# Fitting a nanobody to a heavy metal transporter

A histidine sits between two cysteines near the start of our target, a bacterial heavy metal transporter sequence that may be just one domain of the protein. Our binder is a nanobody, with three variable loops (CDR1 to CDR3) on a supporting framework. Every structure here is a computed model and every binding outcome a prediction, with nothing measured.

Target: MTTFNVNDMTCGHCQKVISQAFATQLPQAVVTIDLAKHQVTVEGVTAEQAQEVIKEEGYTPELAV

Starting nanobody: QVQLQESGGGLVQAGGSLRLSCAASGSISSRKTAGWYRQAPGKQRELVAAIYSSGRIIYANSVKGRFTISRDNAANTVYLQMNSLKPEDTAVYYCNVRERLSKGYADDYWGQGTQVTVSS

The two are predicted to dock like this:
């Protein structure tokens, strides 16, 4: 289970795009998005795979502490 | 701005190999994401493999260890080497190139598709 801070994910469109990207590219991933905290939590895939999916949609993921 | 032409599809027996090529009419810079998708009859189009702009590669779980994606930027060509083919790999294979416009917005360019049929 890996949590990313995605501080440039600020709107519902951002959340929708990121959710759809995982559904298309890594469908085995379990994804939870907290728009208010700007966080994406991913299970079932590697952190590197998840990070690349978020980056590909134009966002800036940072591994949360 | 990018036109894509797939080739290399065909009929092959299970266990065989095929190499798909996707020639681009415009530049496929290493800064763009390139990939292969497939669509079997009655199913939605699914990702097979992608080379992201970062250079990182992702494969669908069903093809890991059997398929290899590569890119030749000098030739403006993306390849998919398919080994150990199975009947369930039967589909139309589409080349895709993505150009990022802004956060959450991109242009997708698609080829016409090339048929791959794997007989048992």
């Amino acid at each position: 289970m890996t949590t990313f801070n995605v501080n440039d994910m600020t709107c519902g469109h951002c959340q929708k795009v990121i959710s759809q990207a995982f559904a298309t590219q890594l469908p085995q991933a379990v994804v939870t998005i907290d728009l208010a905290k700007h966080q994406v939590t991913v299970e079932g895939v590697t952190a590197e795979q998840a990070q690349e999916v978020i980056k590909e949609e134009g966002y800036t993921p940072e591994l949360a502490v | 701005q990018v036109q894509l032409q797939e080739s290399g599809g065909g009929l092959v027996q299970a266990g065989g190999s095929l190499r798909l090529s996707c020639a681009a009419s415009g530049s496929i810079s290493s800064r763009k994401t390139a990939g292969w998708y497939r669509q079997a009859p009655g199913k939605q189009r699914e990702l097979v493999a992608a080379i992201y702009s970062s250079g990182r590669i992702i494969y669908a779980n069903s093809v890991k260890g059997r398929f290899t994606i590569s890119r030749d930027n000098a030739a403006n060509t993306v390849y998919l080497q398919m080994n150990s083919l199975k009947p369930e790999d039967t589909a139309v294979y589409y080349c895709n190139v993505r150009e990022r416009l802004s956060k959450g917005y991109a242009d997708d360019y698609w080829g016409q598709g090339t048929q791959v049929t794997v007989s048992s």

Residues are numbered sequentially along each chain, not by an antibody scheme. All replacements are in the nanobody, and each variant is built on the running best and compared with it. At first that is the starting design, which the modeling cannot place reliably on the target.

1. Could Thr33Tyr in CDR1 and Arg100Asp in CDR3 boost binding? No, they are predicted to reduce it. One adds an aromatic ring and the other turns a positive charge negative. Neither design has a trustworthy pose, so contacts cannot explain the difference, and the starting design stays.

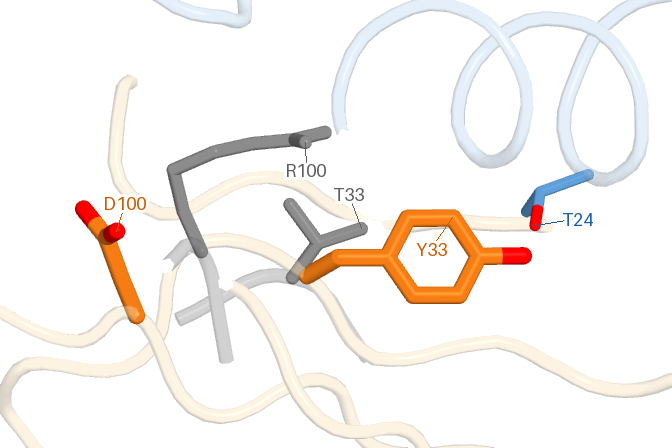
Thr33Tyr and Arg100Asp with target Thr24, the old binder laid onto the new pose, with old side chains gray, new ones orange and target residues blue. Only one of the repeated predictions is pictured each time, with dashes for its possible hydrogen bonds; the text goes by what most predictions agree on, which may be fewer bonds.

2. Do Tyr52Phe in CDR2 and Gly104Tyr in CDR3 strengthen or weaken the complex? They are predicted to strengthen it, and both carry forward. A credible pose appears, with Phe52 lying against Glu52, Val53 and Glu56 on a target helix, and Tyr104 against the target's Cys11, His13 and Cys14. Phenylalanine suits a patch made of valine and the carbon stems of glutamates, while tyrosine offers a broad surface where glycine had none. Either could be responsible.

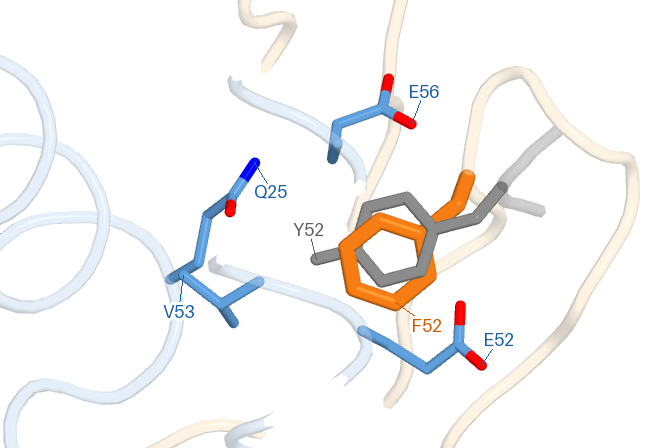
Tyr52Phe with target Gln25, Glu52, Val53 and Glu56.

3. Does the variant with Ser53Pro and Tyr59Phe, both in CDR2, lose affinity? Yes, a loss is predicted, and we keep the running best. Ser53 hydrogen-bonds to target Glu56 through both backbone and side chain. Proline, with no backbone NH or hydroxyl, only grazes it. Binder Thr33 also lets go of that glutamate, though Ser54 gains a bond to it. Phe59 keeps the backbone bond to target Gln49, so proline is the likelier cause.

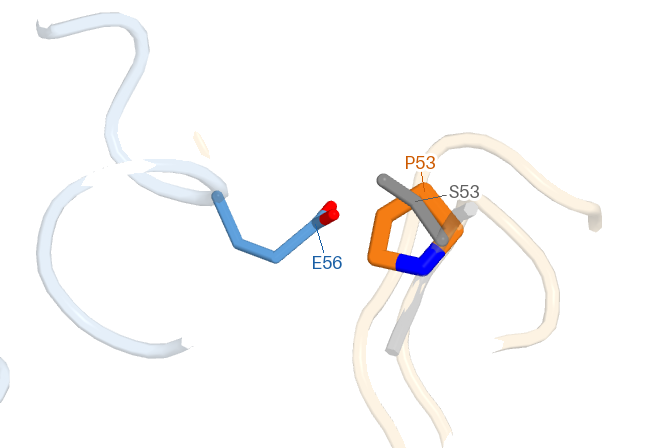
Ser53Pro with target Glu56.

4. Before Thr33His and Ser53Tyr go on an order sheet, would they hurt binding? Yes, predicted binding suffers, and both are dropped. The small hydroxyl-bearing residues they replace both hydrogen-bond to target Glu56, and the variant has no dependable pose. Rings may be too bulky around that glutamate.

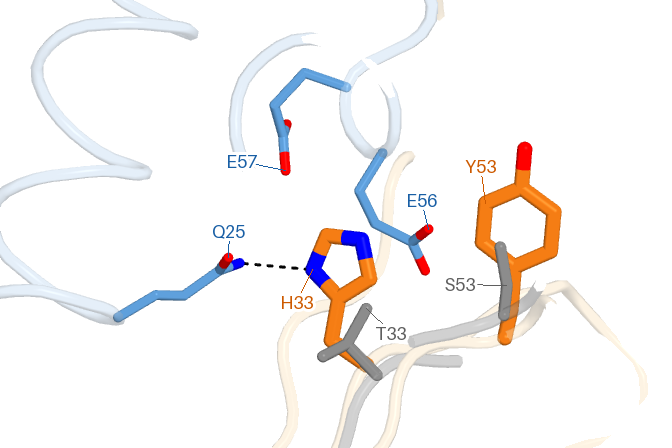
Thr33His and Ser53Tyr with target Gln25, Glu56 and Glu57.

5. Could Ile58Val and Tyr59His in CDR2 raise affinity? No, the model expects it to fall, so the running best stands. Position 58 shifts its packing from target Gln49 to Glu48, while His59 retains the backbone bond to Gln49. Farther off, binder Arg100 gains a salt bridge to target Glu57, but binder Arg98 and Lys103 lose hydrogen bonds to target Val17 and Tyr59. These scattered changes point to neither replacement clearly.

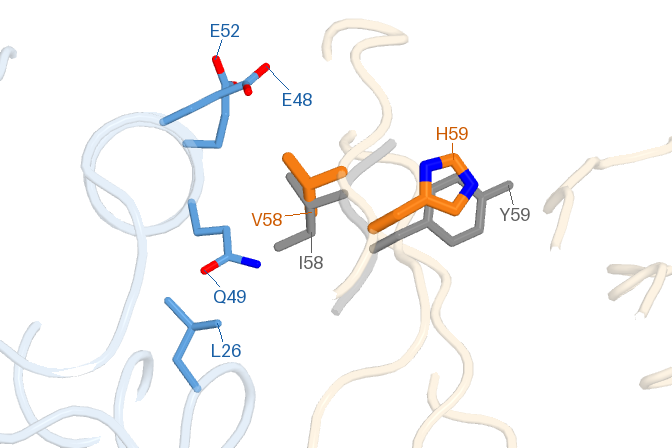
Ile58Val and Tyr59His with target Leu26, Glu48, Gln49 and Glu52.

6. Do Ser53Thr in CDR2 and Asp108Tyr in CDR3 tighten or loosen the complex? They loosen it in the prediction, and the pair is set aside. Thr53 keeps both hydrogen bonds to target Glu56 and adds packing. Tyr108 rests on target Gln20 and Thr24 but gives up the aspartate's bond to Thr24, while binder Arg98 loses its hold on target Val17 and Ala21. The large ring may be disturbing its surroundings.

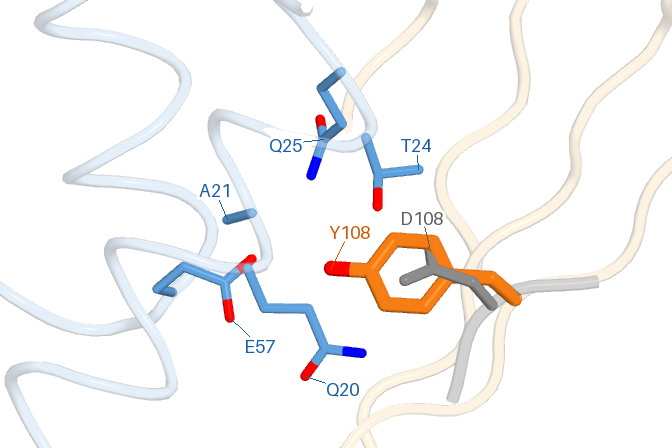
Asp108Tyr with target Gln20, Ala21, Thr24, Gln25 and Glu57.

7. Do Arg56Lys in CDR2 and Arg100Lys in CDR3 cost affinity? No, predicted affinity rises, and this becomes the running best. Lys56 keeps the salt bridge to target Glu52 but drops the one to Glu48. Where Arg100 only leans on target Glu57, Lys100 adds a salt bridge and a hydrogen bond to its backbone. Lysine's compact charged tip may fit better there, although the two replacements are not tested separately.

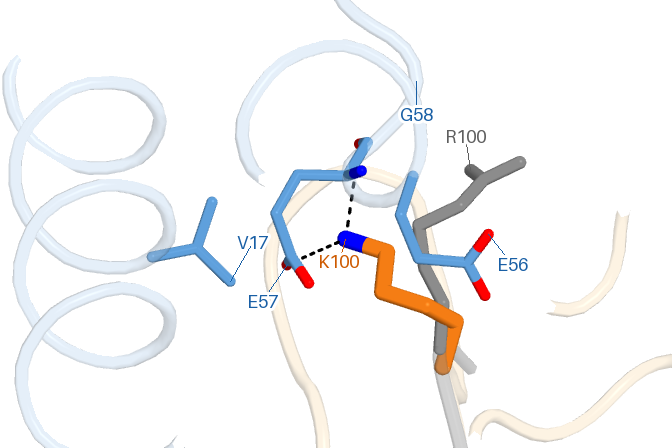
Arg100Lys with target Val17, Glu56, Glu57 and Gly58.

8. Would ordering Phe52Gly in CDR2 with Tyr105Asn in CDR3 set binding back? Yes, predicted binding suffers badly, and neither is kept. Without the ring, packing on target Glu52, Val53 and Glu56 shrinks to a faint touch on Glu56. Binder Tyr37 and Arg98 also lose packing. Position 105 only skims the target before and after, so the missing phenylalanine probably explains most of the drop.

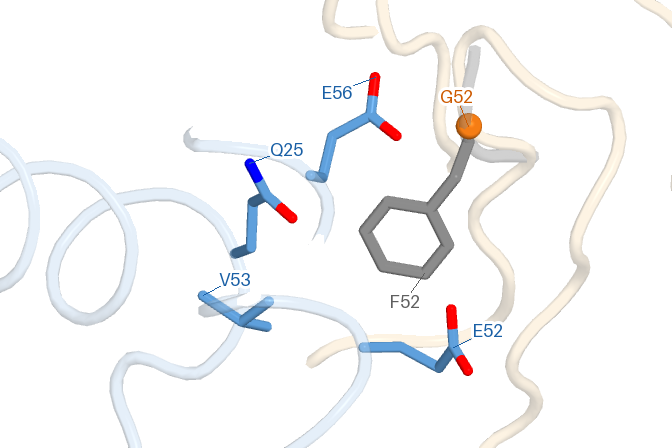
Phe52Gly with target Gln25, Glu52, Val53 and Glu56.

9. Could Lys100Arg and Tyr104Ser in CDR3 improve binding? No, it is expected to decline, leaving the running best unchanged. Arginine still packs on target Glu57 but loses lysine's salt bridge and hydrogen bond. Serine is too short to cover target Cys11, His13 and Cys14, and just brushes Val17. Both losses could contribute.

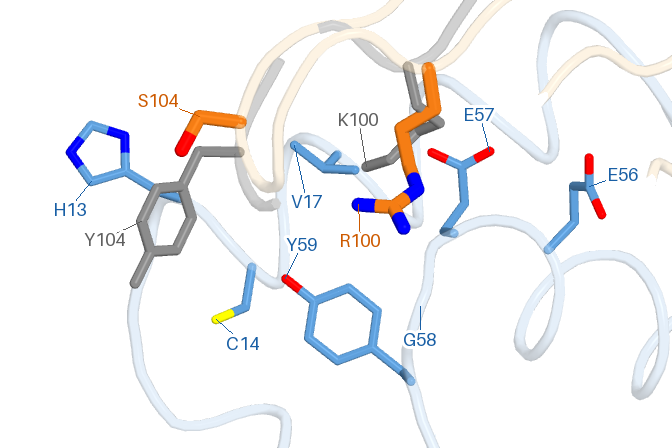
Lys100Arg and Tyr104Ser with target His13, Cys14, Val17, Glu57 and Tyr59.

10. Do Thr33Ser and Ser53Thr strengthen or weaken the complex? The prediction is a stronger complex, and both are adopted. Position 33 moves its hydrogen bond from target Glu56 to Gln25. Thr53 preserves both bonds to Glu56, and its extra methyl group plausibly supplies the added packing, though binder Phe52 slips off target Val53. Thr53 fared worse alongside Tyr108, which suggests the tyrosine was the burden in variant 6.

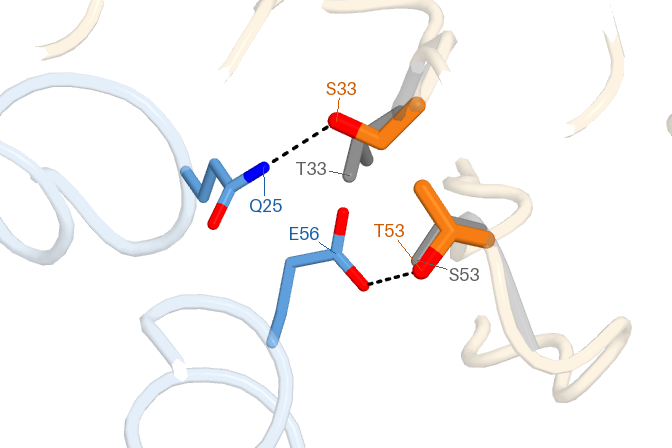
Thr33Ser and Ser53Thr with target Gln25 and Glu56.

11. Does the variant with Phe52His and Ile58Gln in CDR2 give up affinity? Yes, a large loss is predicted, and the running best holds. Phe52 packs on target Glu52 and Glu56, and Ile58 on Gln49 and Glu52. With polar residues at both positions, the binder can no longer be placed reliably. This helix seems to want hydrophobic partners here, despite its charges.

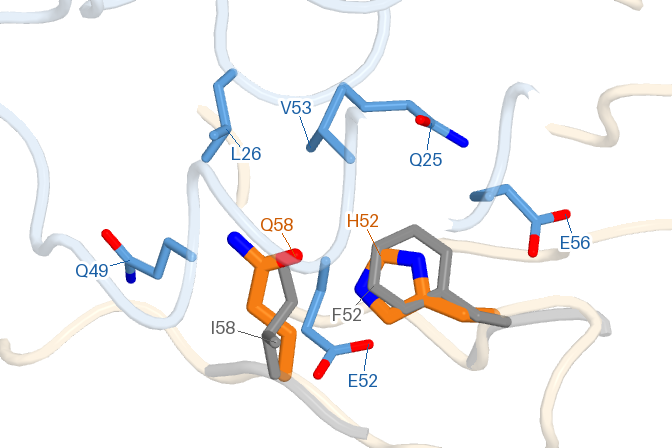
Phe52His and Ile58Gln with target Gln49, Glu52, Val53 and Glu56, the variant laid onto the earlier design's pose.

12. Before we order Ser33Arg in CDR1 with Lys103Asp in CDR3, do they harm binding? Yes, severely according to the model, so both are discarded. Ser33 bonds to target Gln25, and Lys103 packs on target Tyr59 and makes a backbone bond with it. The variant has no convincing pose. Arginine may crowd a small space, or aspartate may be repelled by an acidic surface.

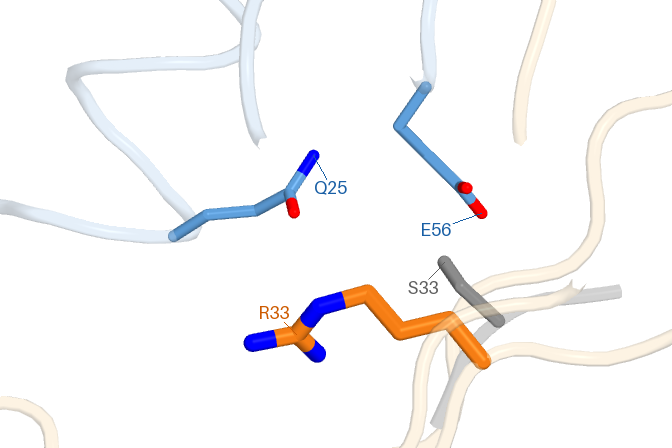
Ser33Arg with target Gln25 and Glu56.

13. Could Arg98Tyr and Lys100Arg in CDR3 boost affinity? No, it is predicted to drop sharply, and neither carries forward. Tyr98 packs on target Gln25, Glu56 and Glu57, but leaves Ala21 and trades the salt bridge to Glu57 for a hydrogen bond. Arg100 does bridge to Glu57, yet lacks lysine's packing and its bond to the target backbone. Glu57 may prefer two positive partners, though contacts also shift elsewhere.

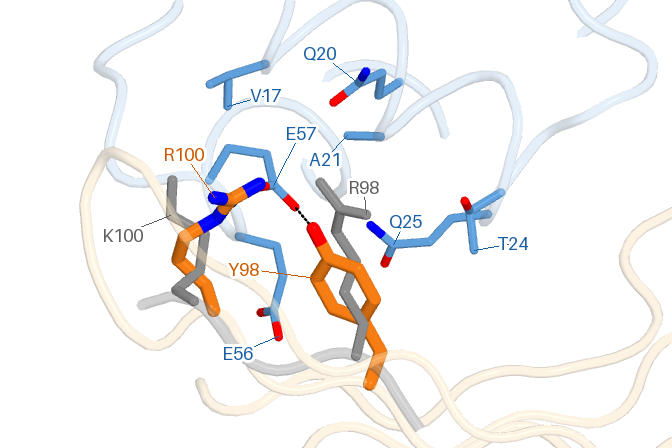
Arg98Tyr and Lys100Arg with target Ala21, Gln25, Glu56 and Glu57.

14. Do Lys56Arg and Asp108Tyr firm up or weaken the complex? They are computed to weaken it, so the running best remains. Arg56 adds a salt bridge to target Glu52, which Lys56 now only packs against. Tyr108 again exchanges the hydrogen bond to target Thr24 for packing on Gln20 and Thr24, and binder Arg98 again leaves target Ala21. The repetition casts suspicion on the tyrosine.

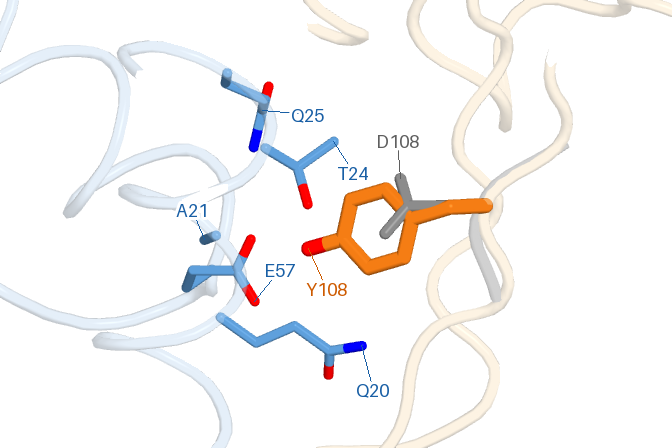
Asp108Tyr with target Gln20, Ala21, Thr24, Gln25 and Glu57.

15. Does the variant with Ile58Val and Asp108Ala lose affinity? No, it gains in the prediction and becomes the running best. Val58 keeps isoleucine's packing on target Gln49 and Glu52 and adds Glu48. Ala108 hardly reaches target Thr24, so the aspartate's hydrogen bond appears dispensable. In the binder framework, Tyr37, Gln44 and Arg45 gain contacts with target Gln25, Gln28 and Pro27 respectively, although Ser33 and Lys103 lose hydrogen bonds. Smaller side chains may let the binder settle differently.

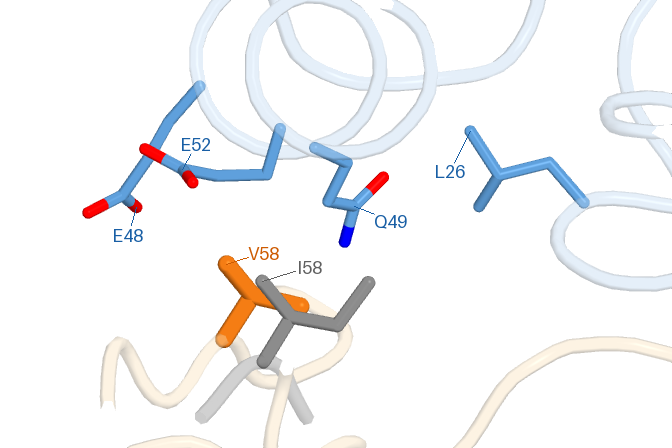
Ile58Val with target Leu26, Glu48, Gln49 and Glu52.

16. Would putting Phe52Ser and Val58His on the order sheet hurt binding? Yes, predicted binding falls steeply, and both are left out. Together, Phe52 and Val58 cover target Glu48, Gln49, Glu52, Val53 and Glu56. As in variant 11, making both polar leaves no reliable pose, probably because that hydrophobic cover is gone.

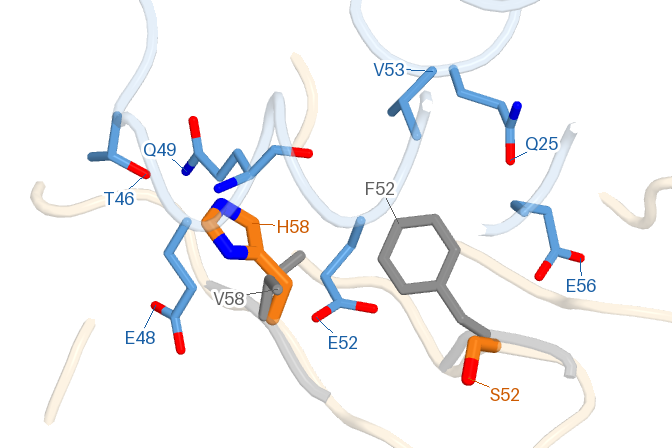
Phe52Ser and Val58His with target Glu48, Gln49, Glu52, Val53 and Glu56, the variant laid onto the earlier design's pose.

The best design overall is variant 15, which carries Thr33Ser, Tyr52Phe, Ser53Thr, Arg56Lys, Ile58Val, Arg100Lys, Gly104Tyr and Asp108Ala. It is predicted to bind far better than the start, with a confidently modeled interface.

Final nanobody: QVQLQESGGGLVQAGGSLRLSCAASGSISSRKSAGWYRQAPGKQRELVAAIFTSGKIVYANSVKGRFTISRDNAANTVYLQMNSLKPEDTAVYYCNVREKLSKYYADAYWGQGTQVTVSS

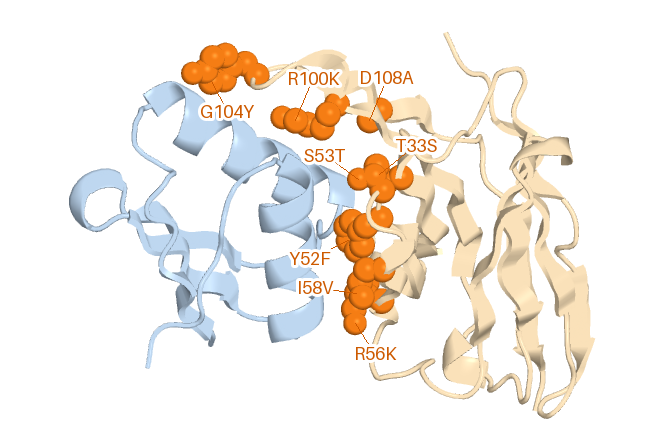
The whole final complex, with the target pale blue, the binder pale orange and side chains that differ from the start shown as orange spheres.

So what does this target want? Since replacements came in pairs, individual preferences are inferences. Along the target's acidic helix, the predictions favor hydrophobic packing from binder Phe52 and Val58, with a small hydroxyl-bearing residue such as Thr53 bonding to target Glu56. They favor positive charges around that core: binder Lys56 and Lys64 pair with target Glu48, and binder Arg98 and Lys100 with target Glu57.

At one edge, the binder's aromatic Tyr104 ends up on target His13 and Val17. At another, framework residues Tyr37 and Gln44 to Leu47 hold the target's stretch from Gln25 to Gln28, while binder Tyr59 bonds to target Gln49 through its backbone.

The predictions favor keeping binder positions 33 and 108 small. They argue against polar or tiny residues at 52, polar ones at 58, proline or tyrosine at 53, and giving up positive charge in CDR3.